Biochemist: What is the target, and where does the binder sit on it?

Structural biologist: It is a shikimate kinase from an unclassified member of the Acidobacteriota. The binder, a nanobody, covers a mostly helical surface with exposed hydrophobic side chains and charged ones around them. All the structures and outcomes here are computed from models of the interface, not measured.

Biochemist: The target sequence is: MEQSRIYLIGFMGAGKTTVGRRLAKKLGWKFIDLDREIERREGRRIAKIFRDEGEPYFRSLEQRCLRDIASSPRSVIALGGGTFIDPTNREVAEKSGLTVWLKVSFRTVADRVKIDGTRPKFGNEDQAEHLYQSREPYYALARLHVSTDTNSPESVANEIIGVIRKS

The starting nanobody, numbered sequentially rather than by an antibody scheme, is: EVQLVESGGGLVQPGGSLRLSCAASGGITSINGMGWFRQAPGKEREFVAAIILSGGSKAYADSVKGRFTISADNSKNTAYLQMNSLKPEDTAVYYCAKIFNYPNTDWGQGTLVTVSS

In silico complex, binder last:
Amino acid sequence: MEQSRIYLIGFMGAGKTTVGRRLAKKLGWKFIDLDREIERREGRRIAKIFRDEGEPYFRSLEQRCLRDIASSPRSVIALGGGTFIDPTNREVAEKSGLTVWLKVSFRTVADRVKIDGTRPKFGNEDQAEHLYQSREPYYALARLHVSTDTNSPESVANEIIGVIRKS
Amino acid sequence: EVQLVESGGGLVQPGGSLRLSCAASGGITSINGMGWFRQAPGKEREFVAAIILSGGSKAYADSVKGRFTISADNSKNTAYLQMNSLKPEDTAVYYCAKIFNYPNTDWGQGTLVTVSS
């Protein structure tokens, strides 16, 4: 009852949407995907926003959208891979809910992306690995860390629920 | 250009302590933060600890939480990693890195830590 928002944080391919939907269903809470909400408000896909306006513009949309949804009661919110890097966004998330890092190894992410394709920031594998390494220290600032490499989405959701109910 | 100079590695018994240092030329305030990574023989480089210079936030890998402490001394442009209760599993080359908002991480030279009885 003390927490009414859970933020899922991690690199692309970490399972934030899959775990988030399972977790929201188990709690009887809403599920919000921040990237999809930005696209809905903007009327454009993120890739097009980047192409048309650039990353700084996207980050401003992201910050405003996050600030708006941070008052949504009883919500599981999946953040984009770069959202938690920004200190303003991190402060909003930390003050309004439980921050959860869904840990995934870079090798697992790289394998998943080769199959599925296409985030605007995922260039060649070396560039993606540098991005992963640069972001990992920021993700580690999250209050709770849960590995998704070998754990099912169900098991991950149950672990998060267990932490919430013990506090 | 920010350059990193690592020191403090060595041979230590299990249960012992070491303090690693990473001196940054060009001032720590010109970078978002500093972090430590390590690579054991035959394994991938893994995150150990980081300090985010705006606000002083610290992050640790689960395997070292409670045993390792990261700190920074801005007057000396130096980050430190205090490693206590060392285990053989901590044996690795330890690397210091600058952390930027965008993907650009510069590695230090590395310093070898060996934990062996």
């Amino acid at each position: 009852m003390e927490q009414s928002r859970i933020y899922l944080i991690g690199f692309m391919g970490a399972g934030k949407t899959t775990v988030g939907r399972r977790l929201a269903k188990k709690l009887g809470w809403k599920f919000i995907d921040l990237d999809r909400e930005i696209e809905r408000r903007e009327g454009r896909r993120i890739a097009k926003i980047f192409r048309d306006e650039g990353e700084p513009y996207f980050r401003s949309l992201e910050q405003r959208c996050l600030r708006d949804i941070a008052s949504s009661p009883r919500s599981v919110i999946a953040l984009g891979g770069g959202t938690f890097i920004d200190p303003t966004n991190r402060e909003v998330a930390e003050k309004s809910g439980l921050t959860v890092w869904l840990k995934v190894s870079f090798r697992t992410v790289a394998d998943r992306v080769k199959i599925d394709g296409t985030r605007p920031k995922f260039g060649n594998e070396d560039q993606a690995e540098h991005l992963y390494q640069s972001r990992e220290p920021y993700y580690a600032l999250a209050r709770l860390h849960v590995s998704t490499d070998t754990n099912s989405p169900e098991s991950v959701a149950n672990e998060i629920i267990g932490v919430i109910r013990k506090s | 250009e920010v350059q990193l100079v690592e020191s403090g590695g060595g041979l230590v018994q299990p249960g012992g302590s070491l303090r690693l240092s990473c001196a940054a030329s060009g001032g720590i305030t010109s970078i978002n933060g500093m972090g430590w990574f390590r690579q054991a023989p035959g394994k991938e480089r893994e995150f150990v600890a980081a300090i985010i210079l705006s606000g002083g936030s610290k992050a640790y890998a689960d395997s070292v939480k409670g045993r390792f402490t990261i700190s920074a001394d801005n007057s000396k442009n130096t980050a430190y990693l205090q490693m206590n209760s060392l285990k053989p599993e901590d044996t690795a080359v330890y690397y210091c890195a600058k952390i930027f908002n965008y993907p650009n991480t510069d590695w230090g030279q590395g310093t070898l830590v060996t934990v062996s009885s």

The first variant combines T29S and I99V. What do the original residues touch?

Structural biologist: Thr29 in CDR1 makes no stable contact, while Ile99 in CDR3 rests against the target's Pro137 and Tyr138. Predicted binding is much stronger, so this becomes the working design. Ser29 also stays clear, and Val99 keeps only Pro137. The binder's Phe100 now meets Pro137 and Tyr138, hydrogen bonding to the latter through its backbone, although Ile52 loses the target's Tyr138 and Pro103 loses its Leu131. The smaller valine may let the loop settle differently, but neither change is tested alone.

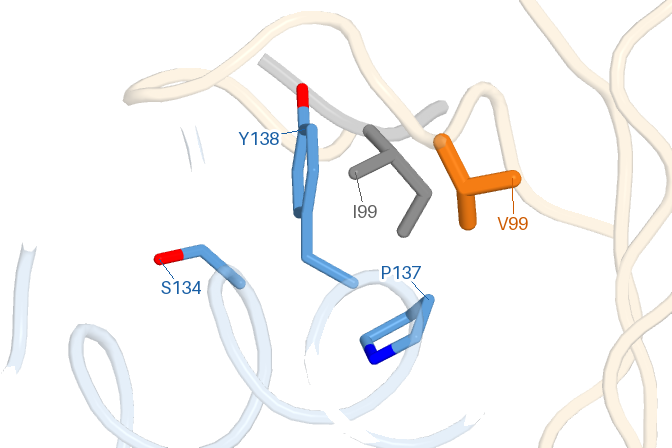
I99V beside the target's Ser134, Pro137 and Tyr138, with the old side chain gray, the new one orange and target residues blue. Dashes in these pictures mark polar contacts in a single prediction; some don't hold up in repeat predictions, and the text doesn't count them.

Biochemist: What about A59T with Y102I?

Structural biologist: Ala59 in CDR2 lies against the target's Ala140 and Leu141. Tyr102 in CDR3 contacts the target's Ile85, Leu131, Arg135 and Tyr138, with a hydrogen bond to Arg135 and another, from its backbone, to Tyr138. The pair is expected to hurt badly, and no reliable binding pose emerges. Isoleucine lacks tyrosine's reach and hydroxyl, and threonine may crowd a snug spot; either could be responsible.

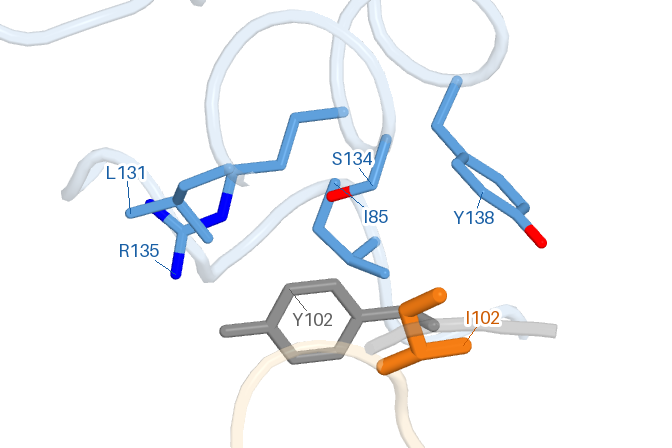
Y102I with the target's Ile85, Leu131, Ser134, Arg135 and Tyr138.

Biochemist: And Y102A together with T105A?

Structural biologist: Tyr102 has those same contacts, and Thr105, also in CDR3, only grazes the target's Ser134. Computed binding goes down sharply. Neither alanine holds a steady contact. Losing the tyrosine is the likelier cause, since it touches so much more.

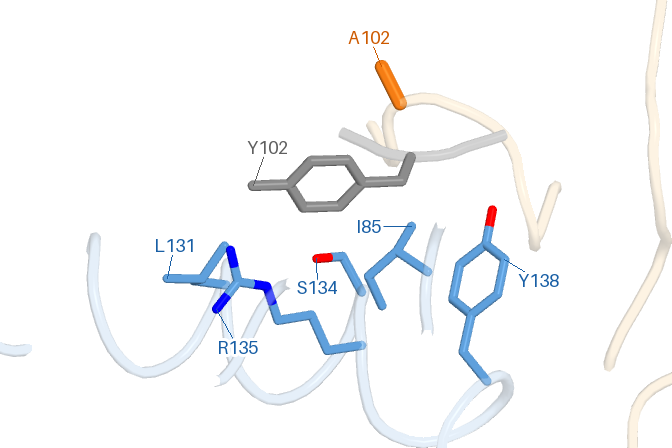
Y102A with the target's Ile85, Leu131, Ser134, Arg135 and Tyr138.

Biochemist: How does V99T fare with Y102P?

Structural biologist: These replace the valine on the target's Pro137 and the tyrosine spanning its Ile85 to Tyr138. The variant is computed to be unfavorable. Neither new residue engages the target consistently, and the binder's Phe100 loses its hydrogen bond to Tyr138 and its contact with Leu141. The binder's Ile52 picks up Tyr138, and its Pro103 picks up His130 and Ser134, apparently without compensating. Threonine adds polarity at a nonpolar contact, while proline restricts the backbone and cannot donate a hydrogen bond.

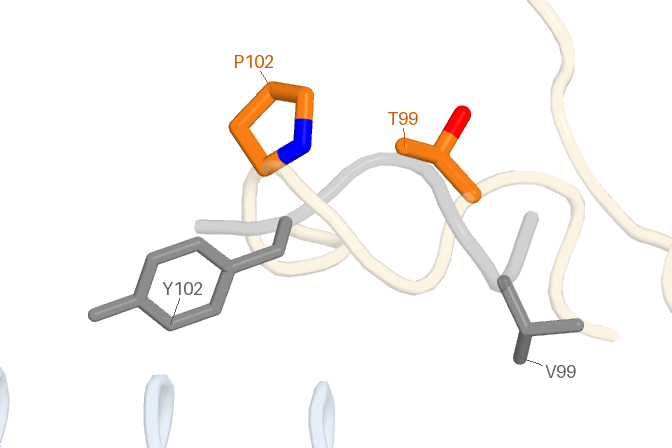
Y102P and V99T, with the old binder laid onto the new pose and no target residue near enough to draw.

Biochemist: Suppose the changes are F100W and P103N.

Structural biologist: Phe100 sits against the target's Pro137, Tyr138 and Leu141, and the binder's Pro103 just brushes Ser134. Predicted binding is far weaker, with no dependable pose. Tryptophan may be too large there, or removing the proline may loosen CDR3.

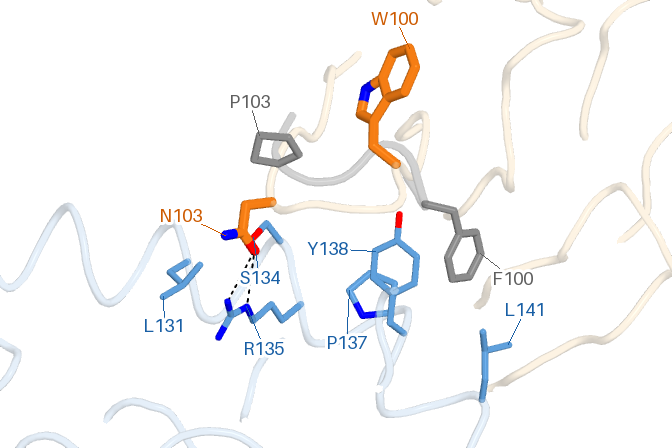
F100W and P103N with the target's Leu131, Ser134, Arg135, Pro137, Tyr138 and Leu141.

Biochemist: What does Y102M do by itself?

Structural biologist: It replaces the ring that touches the target's Ile85, Leu131, Arg135 and Tyr138, and it is expected to hurt. Met102 reaches Ser134, Arg135 and Tyr138 but loses Ile85, Leu131 and both hydrogen bonds. This isolates the position, and suggests that a flexible hydrophobic chain cannot match tyrosine's shape and polar tip.

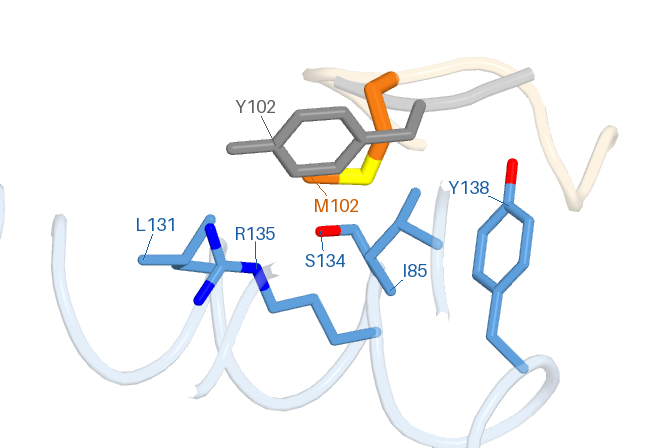
Y102M with the target's Ile85, Leu131, Ser134, Arg135 and Tyr138.

Biochemist: What happens with N101L and Y102S?

Structural biologist: Asn101 in CDR3 hydrogen bonds through its backbone to the target's Tyr138, as does Tyr102 alongside its ring contacts. The combination is computed to be very unfavorable, and the model cannot place the binder with confidence. Serine keeps a hydroxyl but is probably too short to use it as tyrosine does. Leucine's share of the loss is unknown.

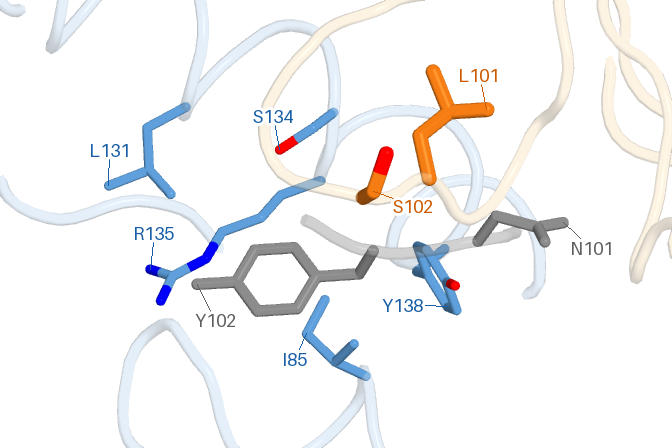
Y102S and N101L laid onto the earlier design's pose, with the target's Ile85, Leu131, Ser134, Arg135 and Tyr138.

Biochemist: And I52E, in CDR2?

Structural biologist: Ile52 makes only glancing contact with the target's Arg90 and Leu141. Computed binding goes up, and Glu52 joins the working design. It touches Arg90 only lightly, so the contacts explain little. Attraction between its carboxylate and the arginine's positive charge is a plausible reason.

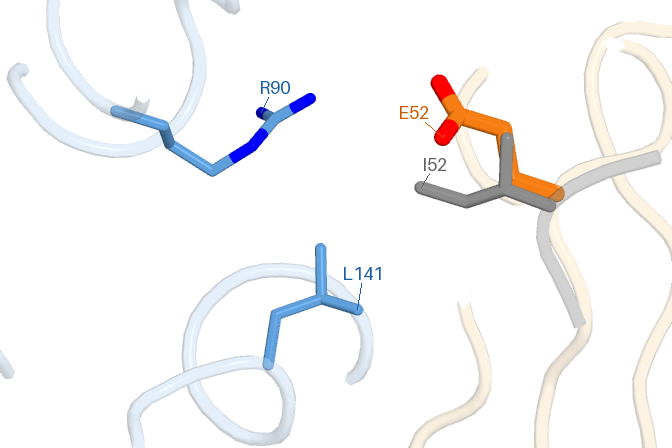
I52E with the target's Arg90 and Leu141.

Biochemist: What about V99Y with Y102W?

Structural biologist: Val99 still rests on the target's Pro137, and Tyr102 retains its packing and hydrogen bonds around Arg135 and Tyr138. Predicted binding is much weaker, and no convincing pose appears. Both replacements add bulk, which may not fit this close to the helix, and tryptophan also lacks the hydroxyl.

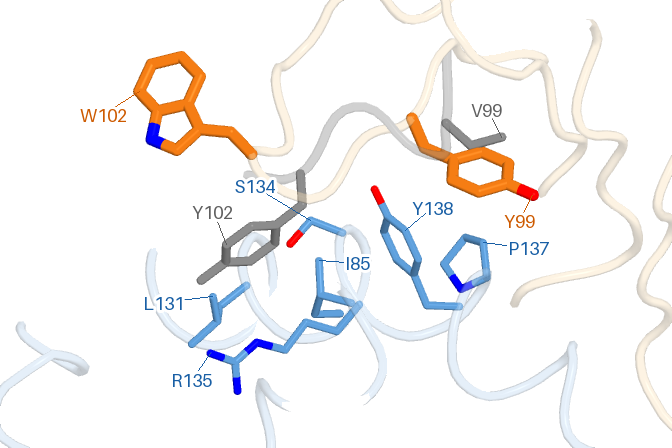
Y102W and V99Y laid onto the earlier design's pose, with the target's Ile85, Leu131, Ser134, Arg135, Pro137 and Tyr138.

Biochemist: How about A59L and F100V?

Structural biologist: Both original residues touch the target's Leu141, with Ala59 also on Ala140 and Phe100 on Pro137 and Tyr138. These changes are expected to hurt greatly, and the binder's placement becomes uncertain. Leucine could overfill one spot while valine underfills the other, though their effects cannot be separated.

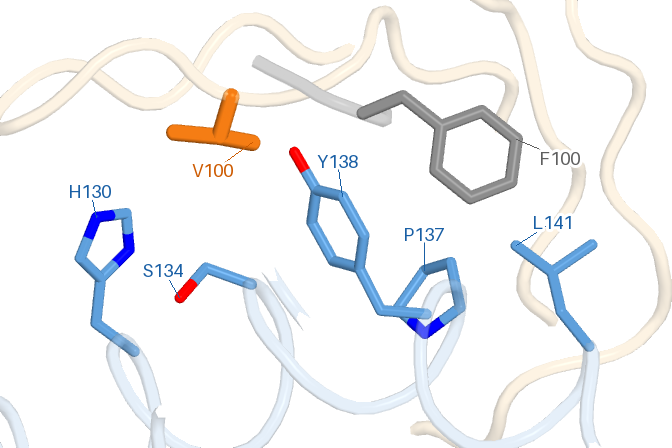
F100V laid onto the earlier design's pose, with the target's His130, Ser134, Pro137, Tyr138 and Leu141.

Biochemist: What does G33W do?

Structural biologist: Gly33 in CDR1 has no lasting contact with the target. Computed binding goes down steeply, with no trustworthy pose. Glycine may be leaving room for neighboring residues, or allowing a backbone shape that tryptophan disfavors.

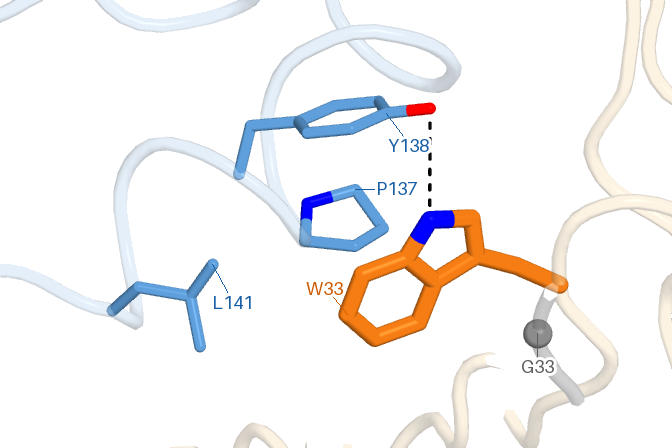
G33W with the target's Pro137, Tyr138 and Leu141.

Biochemist: And S57R combined with T105I?

Structural biologist: Ser57 in CDR2 skims the target's Leu141, and Thr105 skims its His130, Gln133 and Ser134. The variant is computed to be favorable, and both changes enter the working design. Arg57 forms a salt bridge with the target's Glu94, lies against Leu141 and hydrogen bonds to its backbone, despite approaching the like-charged Arg90. Ile105 packs against Gln133 and Ser134. Either or both may help by turning marginal contacts into firm ones.

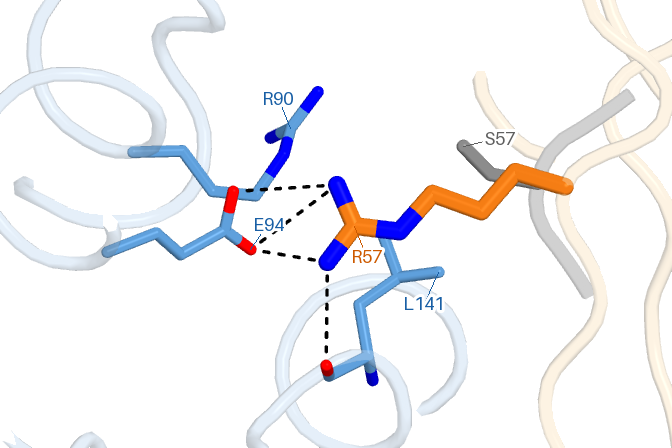
S57R with the target's Arg90, Glu94 and Leu141.

Biochemist: What comes of F100L with Y102R?

Structural biologist: Phe100 covers the target's Pro137, Tyr138 and Leu141, and Tyr102 its Ile85, Leu131, Arg135 and Tyr138. Predicted binding is far weaker. Leu100 loses Leu141. Arg102 keeps Ile85 and the backbone bond to Tyr138, and gains a salt bridge with the target's Asp86, but gives up Leu131 and Arg135. Elsewhere, the binder's Glu44 and Pro103 lose hydrogen bonds, and its Asp62 no longer packs against the target's His145. A new salt bridge seems a poor trade for the aromatic contacts.

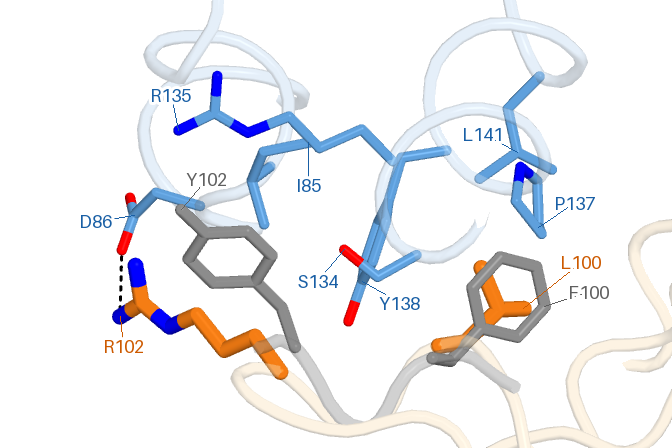
Y102R and F100L with the target's Ile85, Asp86, Ser134, Arg135, Pro137, Tyr138 and Leu141.

Biochemist: What about G33W on the current working design?

Structural biologist: Gly33 again has no steady partner. The change is expected to hurt, though less severely than before. Trp33 now contacts the target's Pro137, Tyr138 and Leu141 and hydrogen bonds to Tyr138. However, the binder's Val99 loses Pro137, its Arg57 loses the bond to Leu141, and its Phe37 moves from Pro137 to Gln133, while its Ala50 gains Pro137. Crowding would fit both results: tryptophan seems to displace existing contacts.

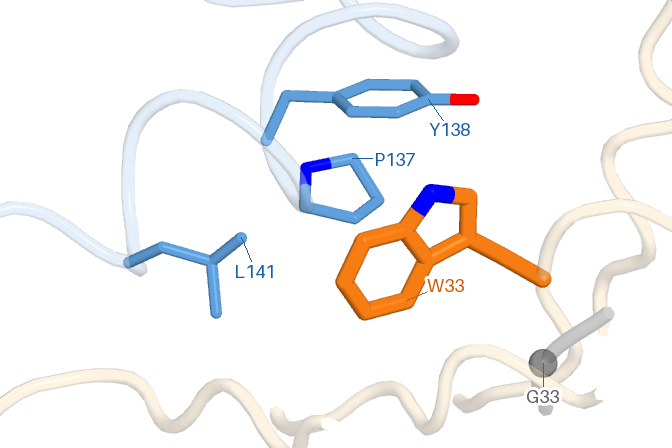
G33W with the target's Pro137, Tyr138 and Leu141.

Biochemist: And R57H with F100T?

Structural biologist: Arg57 engages the target's Glu94 and Leu141, and Phe100 its Pro137, Tyr138 and Leu141. Computed binding goes down a long way, and the pose shifts. His57 touches the target's Arg143 instead, and Thr100 retains only the backbone bond to Tyr138. The binder's Val99 gains Tyr138, but its Phe47, Asp62 and Tyr102 lose packing on Glu136, His145 and Leu131, respectively. Removing a salt bridge and a ring together probably lets the binder slide.

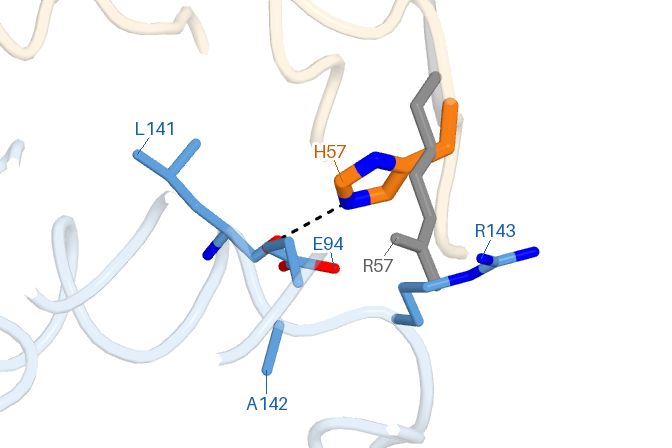
R57H, with the old binder laid onto the new pose, beside the target's Glu94, Leu141, Ala142 and Arg143.

Biochemist: Which design comes out best overall?

Structural biologist: The one carrying T29S, I52E, S57R, I99V and T105I. Its predicted binding is much stronger than the start's, and its interface is modelled with confidence. Its sequence is: EVQLVESGGGLVQPGGSLRLSCAASGGISSINGMGWFRQAPGKEREFVAAIELSGGRKAYADSVKGRFTISADNSKNTAYLQMNSLKPEDTAVYYCAKVFNYPNIDWGQGTLVTVSS

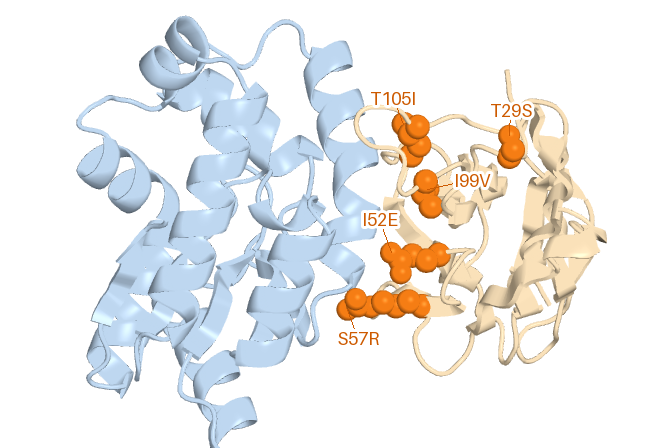
The whole final complex, with the target pale blue, the binder pale orange and side chains that differ from the start as orange spheres.

Biochemist: So what does this target want from a binder?

Structural biologist: The predictions favor close nonpolar packing over the target's Pro137, Tyr138, Ala140 and Leu141. The binder supplies it through Phe100, compact Val99 and Ala59, and framework Phe37 and Phe47. Its Tyr102 reaches Ile85, Leu131 and Arg135, and the backbone of positions 100 to 102 hydrogen bonds to Tyr138. Its hydrophobic Ile105 covers Gln133 and Ser134.

Around that core, they favor complementary charges. In the final model, the binder's Glu52, Arg57 and Asp62 form salt bridges with the target's Arg90, Glu94 and Lys103, respectively.

They disfavor tryptophan at binder position 33 and every tested replacement of Tyr102. Variants that replace Phe100 or enlarge Ala59 or Val99 also fare poorly, though always with a second change. The pattern favors keeping the aromatic core and improving light contacts at its edge.